The target is a VOC domain-containing protein.

Target sequence: MIKVAMTGVYVDDVTRAHAFYTEVLGFETRLHLDLGDDTLFVTVGAPDGGQPDLQLLLEPGEGPIAEPYRRALYEAGIPCIVFSVDDLAAEYERLTGRGVRFTHEPQEQGPVLAAVFDDTCGNLVQLVQPKE

Starting minibinder sequence: SAEIMRAEGEVMNLVMSVAFLLIRSKREGKTDEKEVLDEMKALYALLDKLESSPKAGTPAMQDLIRMLNIFEGMLNDMLAEARS

Backbone model:
């Protein structure tokens, strides 16, 4: 059975994104490798060993391929990735209390509640909560 | 160039292999010596290939060679851990 093992988000600064994704969003660090020449290999994942086989790579997003792609998505208002949460209203309050900018308040989008925030790293990110 | 791009891909494949090995070793609290030796063999084969290239002296290739040397150090540390 095919499963997602690793996927990436292009970020404009890996060190700053690592801090945002762990300290603000609450992801845990899985790998933090210094590859030399100011190159980092950083993966994060759900806290408390959640989804232990799934790694989120914070990729350098300043190169001639990544930067135009990332910028085009951001300017078009297209989230680069979708994360799920158990309680979107609570997470919205927590994140806005930390100064995170959302494009709108949580709202219904078919079978989910959804909201979109700016990760301060050049991306828009969608949060979803399945309706029950 | 096509050669540099292929080298980047091969180094990245090795980086991914070693990353998965590190993640599993940390999760399981143990390191498999055979798996580390297999990755070291792959690393040395790739390092020899890049150092033997006519383009070995280019900045791009030197960056890849330095990255492989960093991973060699990491694998040696893992090997020592597996044997302790």
């Amino acid at each position: 059975m095919i499963k997602v093992a690793m996927t990436g988000v292009y970020v404009d600064d890996v060190t700053r994104a690592h801090a945002f994704y762990t300290e603000v969003l609450g992801f845990e660090t899985r790998l933090h490798l210094d590859l030399g020449d100011d190159t980092l290999f950083v993966t994060v994942g759900a806290p408390d060993g959640g989804q232990p086989d799934l790694q989120l790579l914070l990729e350098p997003g300043e190169g001639p391929i990544a930067e135009p792609y990332r910028r085009a998505l951001y300017e078009a208002g297209i989230p680069c990735i979708v994360f799920s949460v158990d309680d979107l209203a609570a997470e919205y309050e927590r994140l806005t209390g930390r100064g995170v900018r959302f494009t709108h308040e949580p709202q219904e989008q078919g079978p989910v509640l959804a909201a979109v925030f700016d990760d301060t790293c050049g991306n828009l990110v969608q949060l979803v909560q399945p309706k029950e | 160039s096509a050669e540099i791009m292929r080298a980047e891909g091969e180094v990245m494949n090795l980086v991914m292999s070693v990353a998965f090995l590190l993640i599993r070793s940390k999760r399981e609290g143990k390191t498999d010596e055979k798996e580390v030796l297999d990755e070291m063999k792959a690393l040395y084969a790739l390092l020899d290939k890049l150092e033997s290239s006519p383009k070995a002296g280019t900045p791009a290739m030197q960056d890849l060679i330095r990255m492989l040397n960093i991973f060699e150090g990491m694998l040696n540390d893992m090997l020592a851990e597996a044997r302790s």

All structures and binding outcomes here are computed predictions, and none comes from an experiment.

The first step is p.Phe20Val, in helix 1 of the binder, where the phenylalanine rests against the target's Ala5 and Met6. Predicted affinity is lower, and the starting design stays. The variant cannot be placed on the target with confidence, so the loss of the ring's contacts is only a possible explanation.

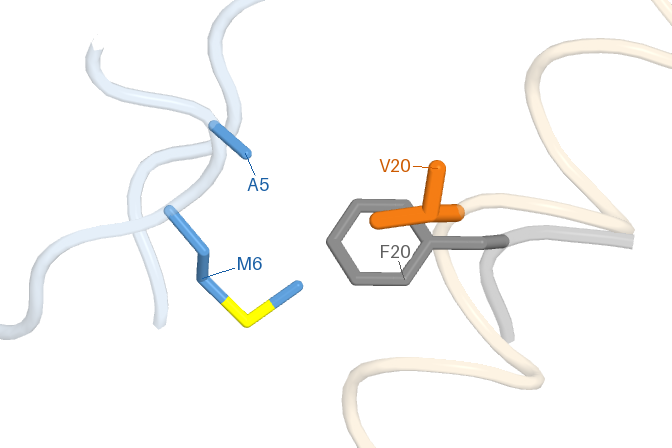
Close-up of p.Phe20Val, with the old side chain in gray, the new one in orange and the target's Ala5 and Met6 in blue. Only one of the repeated predictions is pictured each time, with dashes for its possible hydrogen bonds; a bond that most other predictions lack is treated as absent in the text.

One turn along the helix, p.Ile23Tyr replaces an isoleucine that touches the target's strand residues Leu31 and Gln55. Computed binding goes up, making this the best design so far. Tyrosine keeps both contacts, lies against target Arg30, and hydrogen-bonds to Arg30 and the backbone of target Pro52. The binder's Arg27 also gains packing and a backbone hydrogen bond with Pro52. The benefit probably comes from combining a broad ring with a hydroxyl that reaches polar partners.

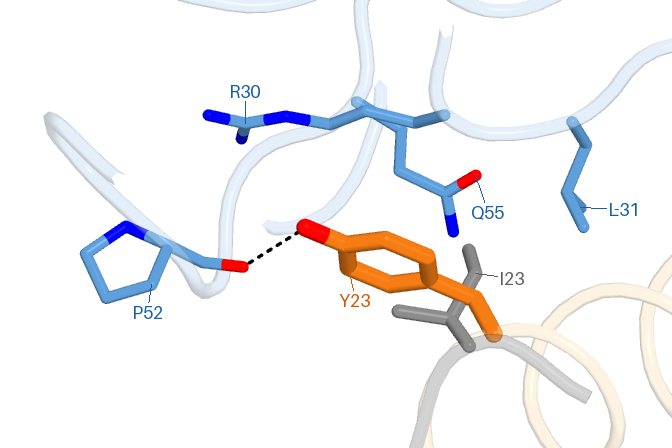
The p.Ile23Tyr substitution among target residues Arg30, Leu31, Pro52 and Gln55.

Next, p.Val15Ala shortens a helix 1 side chain that meets the ring of target Phe41. The substitution is predicted to destabilize the complex and is dropped. Alanine makes no lasting contact with the target, which suggests that a lone methyl group is too short to reach the ring.

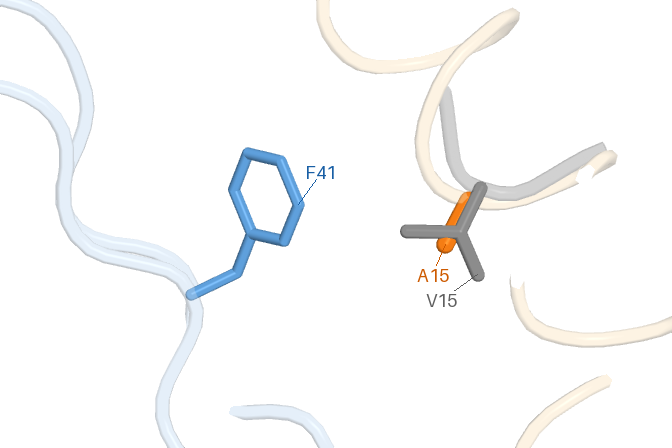
The p.Val15Ala substitution beside target Phe41.

With p.Tyr23Ser, the binder exchanges the ring that spans the target's Arg30, Leu31, Pro52 and Gln55 for a small polar group. Predicted affinity is far lower, so tyrosine remains. Serine makes a hydrogen bond to Gln55 but loses the other contacts. A hydroxyl so close to the helix apparently cannot stand in for one carried on a long side chain.

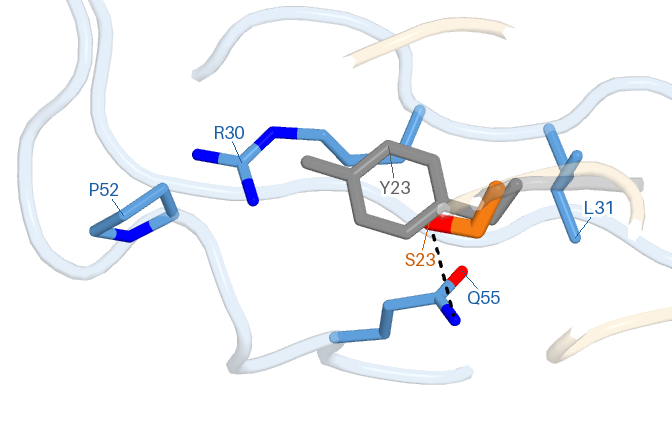
View of p.Tyr23Ser with the target's Arg30, Leu31, Pro52 and Gln55.

The step p.Phe20His puts a smaller, more polar ring where phenylalanine touches target Ala5 and Met6. It is predicted to be tolerated, with no clear gain, and is not carried forward. Histidine still lies against Met6, so the contact with Ala5 seems dispensable.

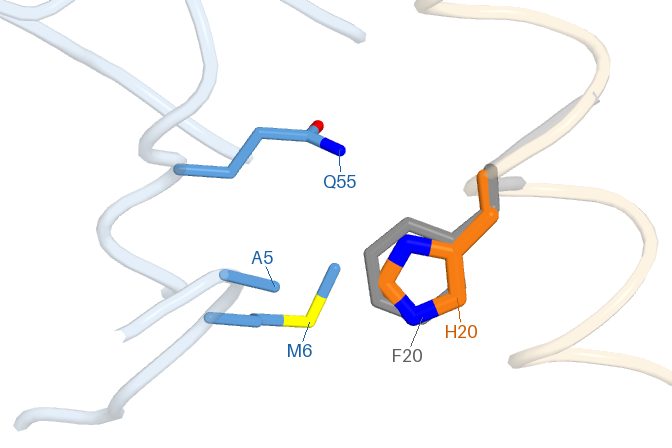
The p.Phe20His substitution near target Ala5, Met6 and Gln55.

In binder helix 3, p.Phe71Val replaces a ring that sits against Leu33 and Leu35 on a target strand. This is predicted to stabilize the complex, and Val71 joins Tyr23 in the best design so far. Valine only grazes Leu35, so the contacts do not explain the gain. A smaller residue may let the neighboring side chains settle more comfortably.

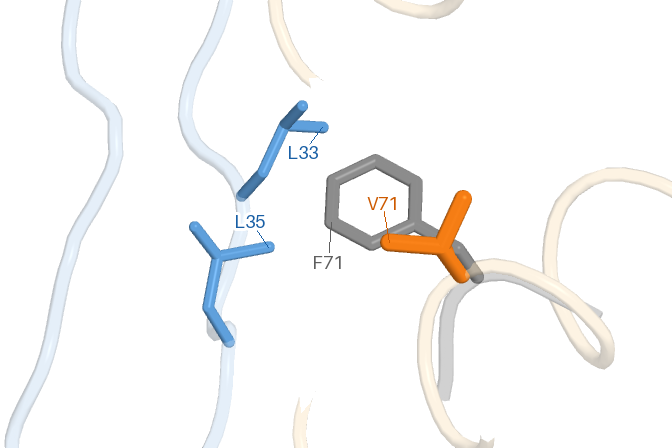
Close-up of p.Phe71Val with target Leu33 and Leu35.

At the adjacent position, p.Ile70Val trims a carbon from a side chain in contact with target Leu35. Computed binding is about the same, and Ile70 is retained. Valine reaches Leu35 as well, suggesting that the extra carbon contributes little.

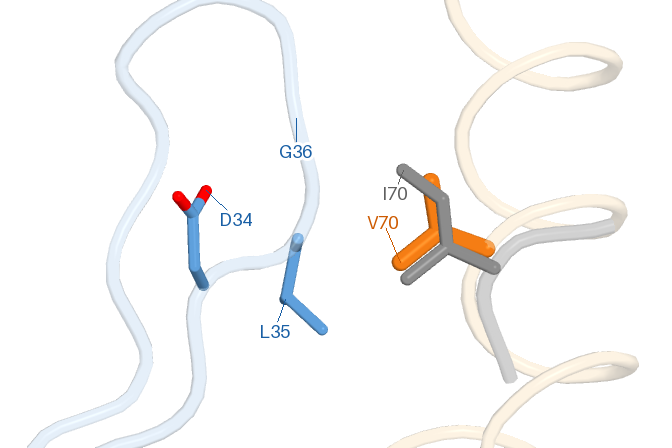
The p.Ile70Val substitution alongside target Asp34, Leu35 and Gly36.

Also in helix 3, p.Met67Ile changes another residue that leans on target Leu35. The substitution is predicted to be damaging, and methionine stays. Isoleucine makes only a glancing contact with the leucine. Although both residues are hydrophobic, methionine is longer and more flexible, and it probably spans a distance that a chain branched near the backbone cannot.

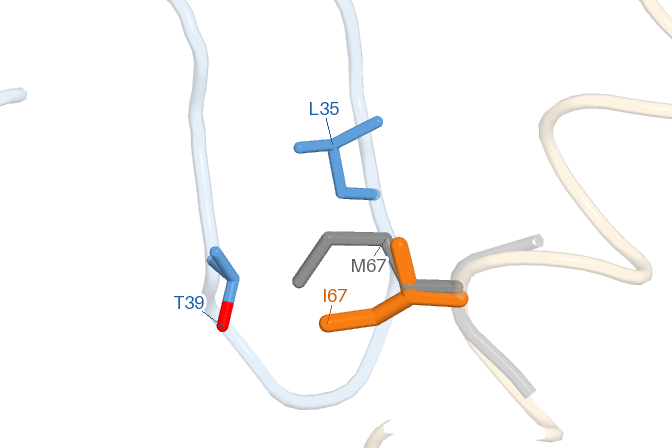
View of p.Met67Ile with the target's Leu35 and Thr39.

Back in helix 1, p.Leu22Phe places an aromatic ring where leucine touches target Leu33. Computed binding goes down, so Leu22 is kept. Phenylalanine contacts both Leu31 and Leu33 of the target, which leaves the loss unexplained by contacts alone. One possibility is that the rigid ring fits awkwardly against these leucines.

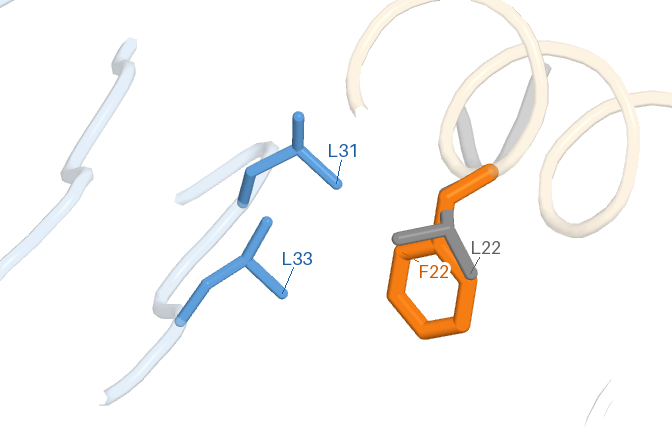
The p.Leu22Phe substitution next to target Leu31 and Leu33.

The substitution p.Tyr23Ser now returns in a binder carrying Val71, with the tyrosine still engaging the target's Arg30, Leu31, Pro52 and Gln55. Predicted affinity is lower, and the variant is set aside. This time serine touches only Leu31 and makes no hydrogen bond to the target. Its modelled partner differs between the two backgrounds, but in both it appears too small to cover the site.

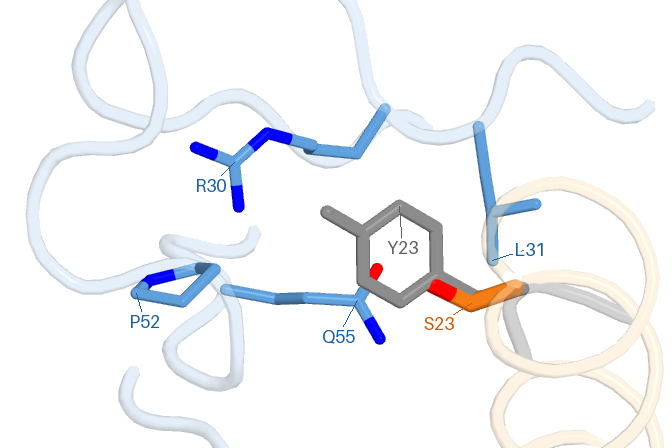
Close-up of p.Tyr23Ser amid target Arg30, Leu31, Pro52 and Gln55.

In p.Val15Thr, a hydroxyl replaces one methyl group of the valine that rests on target Phe41. This is predicted to destabilize the complex, and valine remains. Threonine contacts target Leu35 instead of Phe41, and the binder's Tyr23 loses its hydrogen bond to target Arg30. Taken with the alanine result, this suggests that position 15 needs both valine's bulk and its nonpolar character.

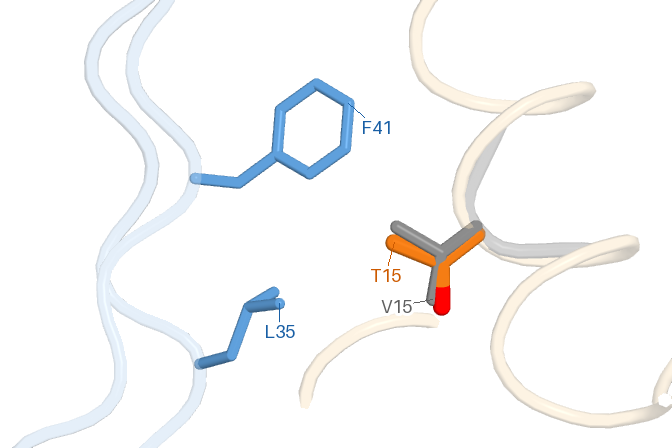
The p.Val15Thr substitution with target Leu35 and Phe41.

The step p.Arg27Lys swaps one positive residue for another in helix 1, where arginine touches Pro52 and forms a salt bridge with Asp53 in a target loop. Predicted affinity is essentially unchanged, so Arg27 stays. Lysine preserves both interactions and hydrogen-bonds to the Pro52 backbone. A positive charge on a long chain seems to matter more than the shape of its tip.

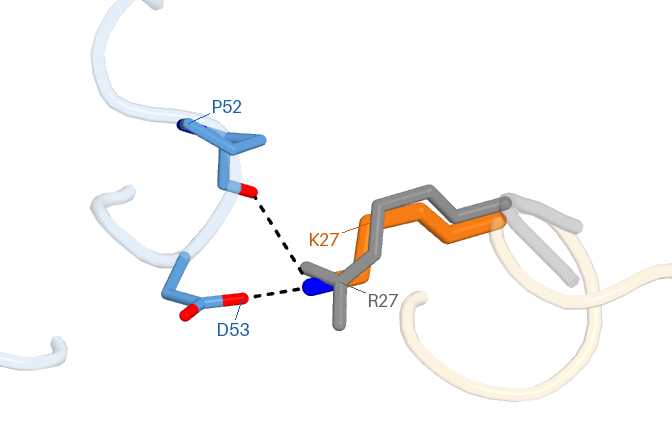
View of p.Arg27Lys beside the target's Pro52 and Asp53.

In helix 3, p.Asp63Lys reverses the charge of an aspartate lying near the target's loop residue Asp37. The substitution is predicted to be advantageous and enters the best design so far. Lysine lies against Asp37, although no salt bridge is modelled. The likely benefit is relief of the repulsion between two negative groups, perhaps helped by a looser attraction between opposite charges.

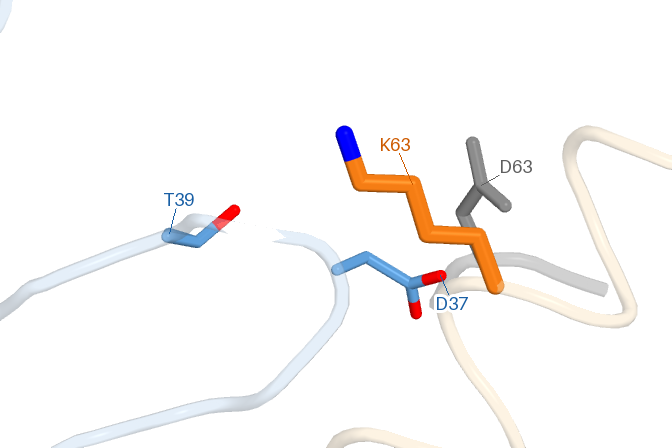
The p.Asp63Lys substitution near target Asp37 and Thr39.

Next comes p.Tyr23Asp, at the tyrosine that covers target Arg30, Leu31 and Gln55 and hydrogen-bonds to Arg30 and the Pro52 backbone. Computed binding holds about level, and tyrosine is retained. Aspartate forms a salt bridge with Arg30, touches Leu31 and Gln55, and hydrogen-bonds to Gln55. These interactions plausibly make up for the missing ring as serine's could not, even though the binder's Arg27 now sits near the like charge of target Arg30.

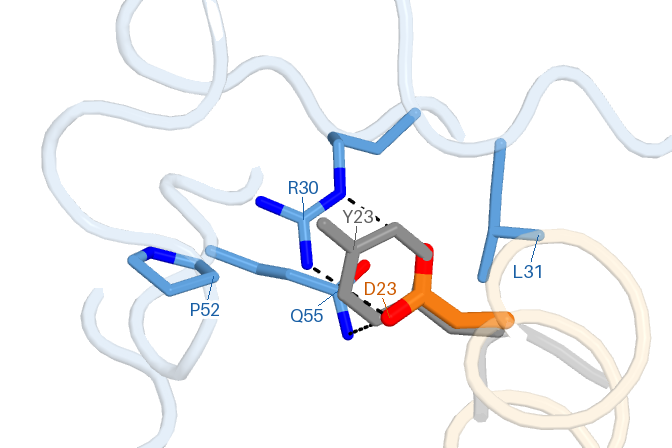
Close-up of p.Tyr23Asp with target Arg30, Leu31, Pro52 and Gln55.

The substitution p.Phe20Val is now made in a binder carrying Tyr23, Lys63 and Val71, where the phenylalanine still meets target Ala5 and Met6. Predicted affinity is higher, and this becomes the best design so far. Valine only brushes the target's Ala5, Met6 and Gln55, but binder Met12 gains contact with target Phe41, and the backbone of binder Ala19 hydrogen-bonds to Gln55. Removing the ring may let helix 1 seat more closely once other contacts hold it in place. The same substitution is predicted to be damaging in the starting design, so its effect depends on the surrounding sequence.

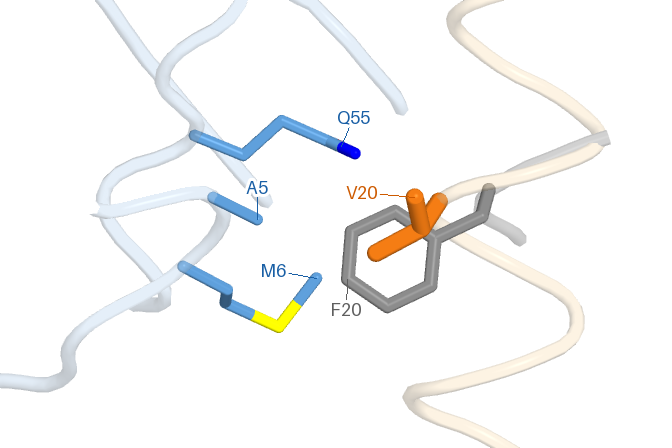
The p.Phe20Val substitution with the target's Ala5, Met6 and Gln55.

On this background, p.Arg27Lys replaces an arginine that touches target Pro52, hydrogen-bonds to its backbone and pairs with target Asp53. The exchange is predicted to be tolerated but brings no clear gain, and arginine stays. Lysine keeps the proline contact and the salt bridge without the hydrogen bond, which suggests that this bond is a minor contributor.

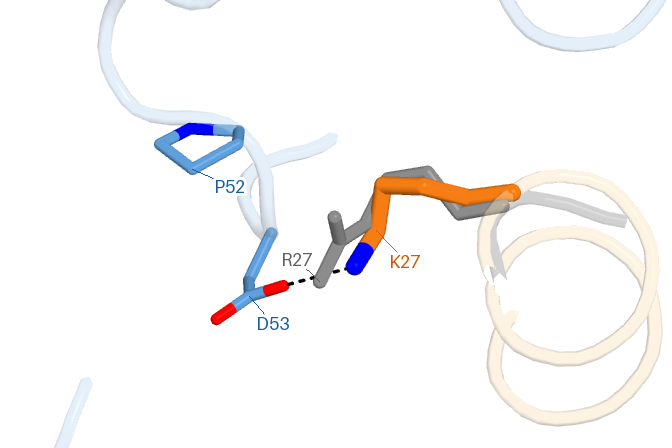
Close-up of p.Arg27Lys with target Pro52 and Asp53.

With p.Ile70Arg, a long charged residue takes the place of the helix 3 isoleucine that contacts target Leu35. Predicted affinity stays much the same, and Ile70 is kept. Arginine maintains the Leu35 contact and adds a salt bridge to target Asp34 and a hydrogen bond to its backbone. The cost of stripping water from the charges and ordering a flexible chain may cancel what those bonds provide.

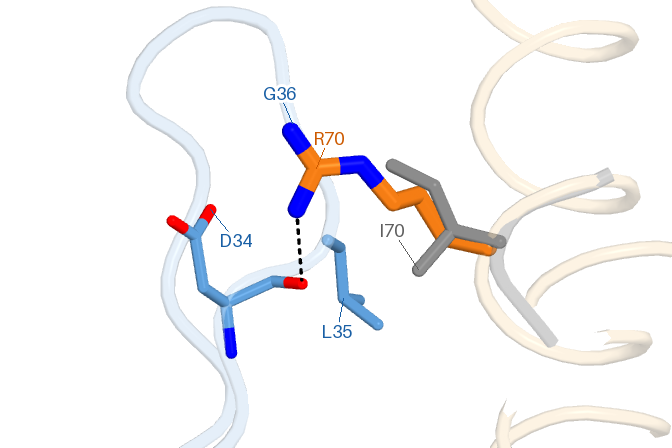
The p.Ile70Arg substitution beside target Asp34, Leu35 and Gly36.

Near the beginning of helix 1, p.Met5Phe alters a methionine that touches Ile65 in a target helix. Computed binding shows no clear change, so methionine remains. Phenylalanine finds no consistent partner on the target, implying that the Ile65 contact adds little.

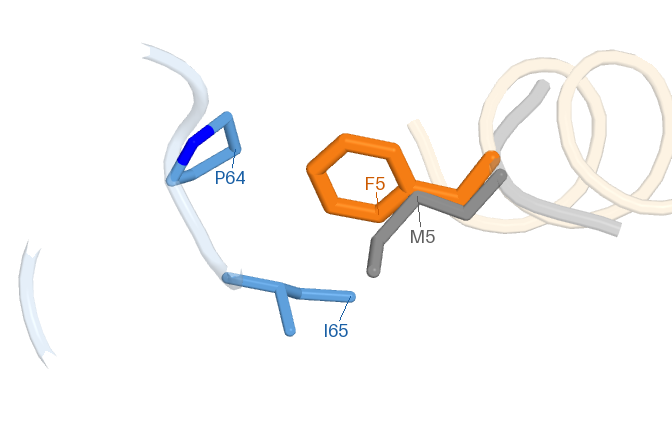
View of p.Met5Phe with the target's Pro64 and Ile65.

The best design overall carries p.Phe20Val, p.Ile23Tyr, p.Asp63Lys and p.Phe71Val. Its predicted affinity is far higher than that of the starting design, and its interface is modelled with confidence.

Final sequence: SAEIMRAEGEVMNLVMSVAVLLYRSKREGKTDEKEVLDEMKALYALLDKLESSPKAGTPAMQKLIRMLNIVEGMLNDMLAEARS

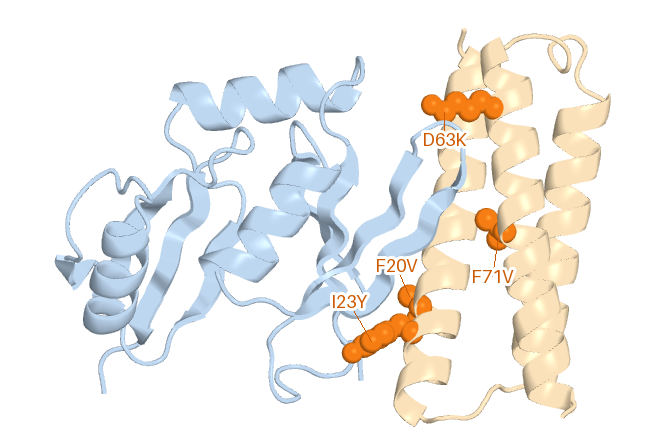
The whole final complex, with the target in pale blue, the binder in pale orange and the side chains that differ from the start as orange spheres.

Against this target, the predictions favor a binder that covers the hydrophobic strand residues with nonpolar side chains of suitable size. In helix 1, Met12, Val15, Met16 and Ala19 gather around target Phe41, with Met16 also reaching target Met6, while Leu22 meets target Leu31 and Leu33. In helix 3, Met67 and Ile70 cover target Leu35, and Met74 rests on target Leu33. Valine is preferred to alanine or threonine at binder position 15, and methionine to isoleucine at 67, whereas position 70 also accepts valine or arginine. Phenylalanine is less favored than leucine at 22 and valine at 71, and than valine at 20 once the other substitutions are present.

Around that patch, the predictions favor side chains that match the target's polar groups. Binder position 23 does best when it engages target Arg30 along with Leu31 and Gln55, as tyrosine and aspartate both do, and serine is the residue to avoid there. Position 27 suits arginine or lysine facing target Asp53. Near target Asp37, which pairs with binder Arg66, the predictions favor lysine over a negatively charged aspartate at binder position 63.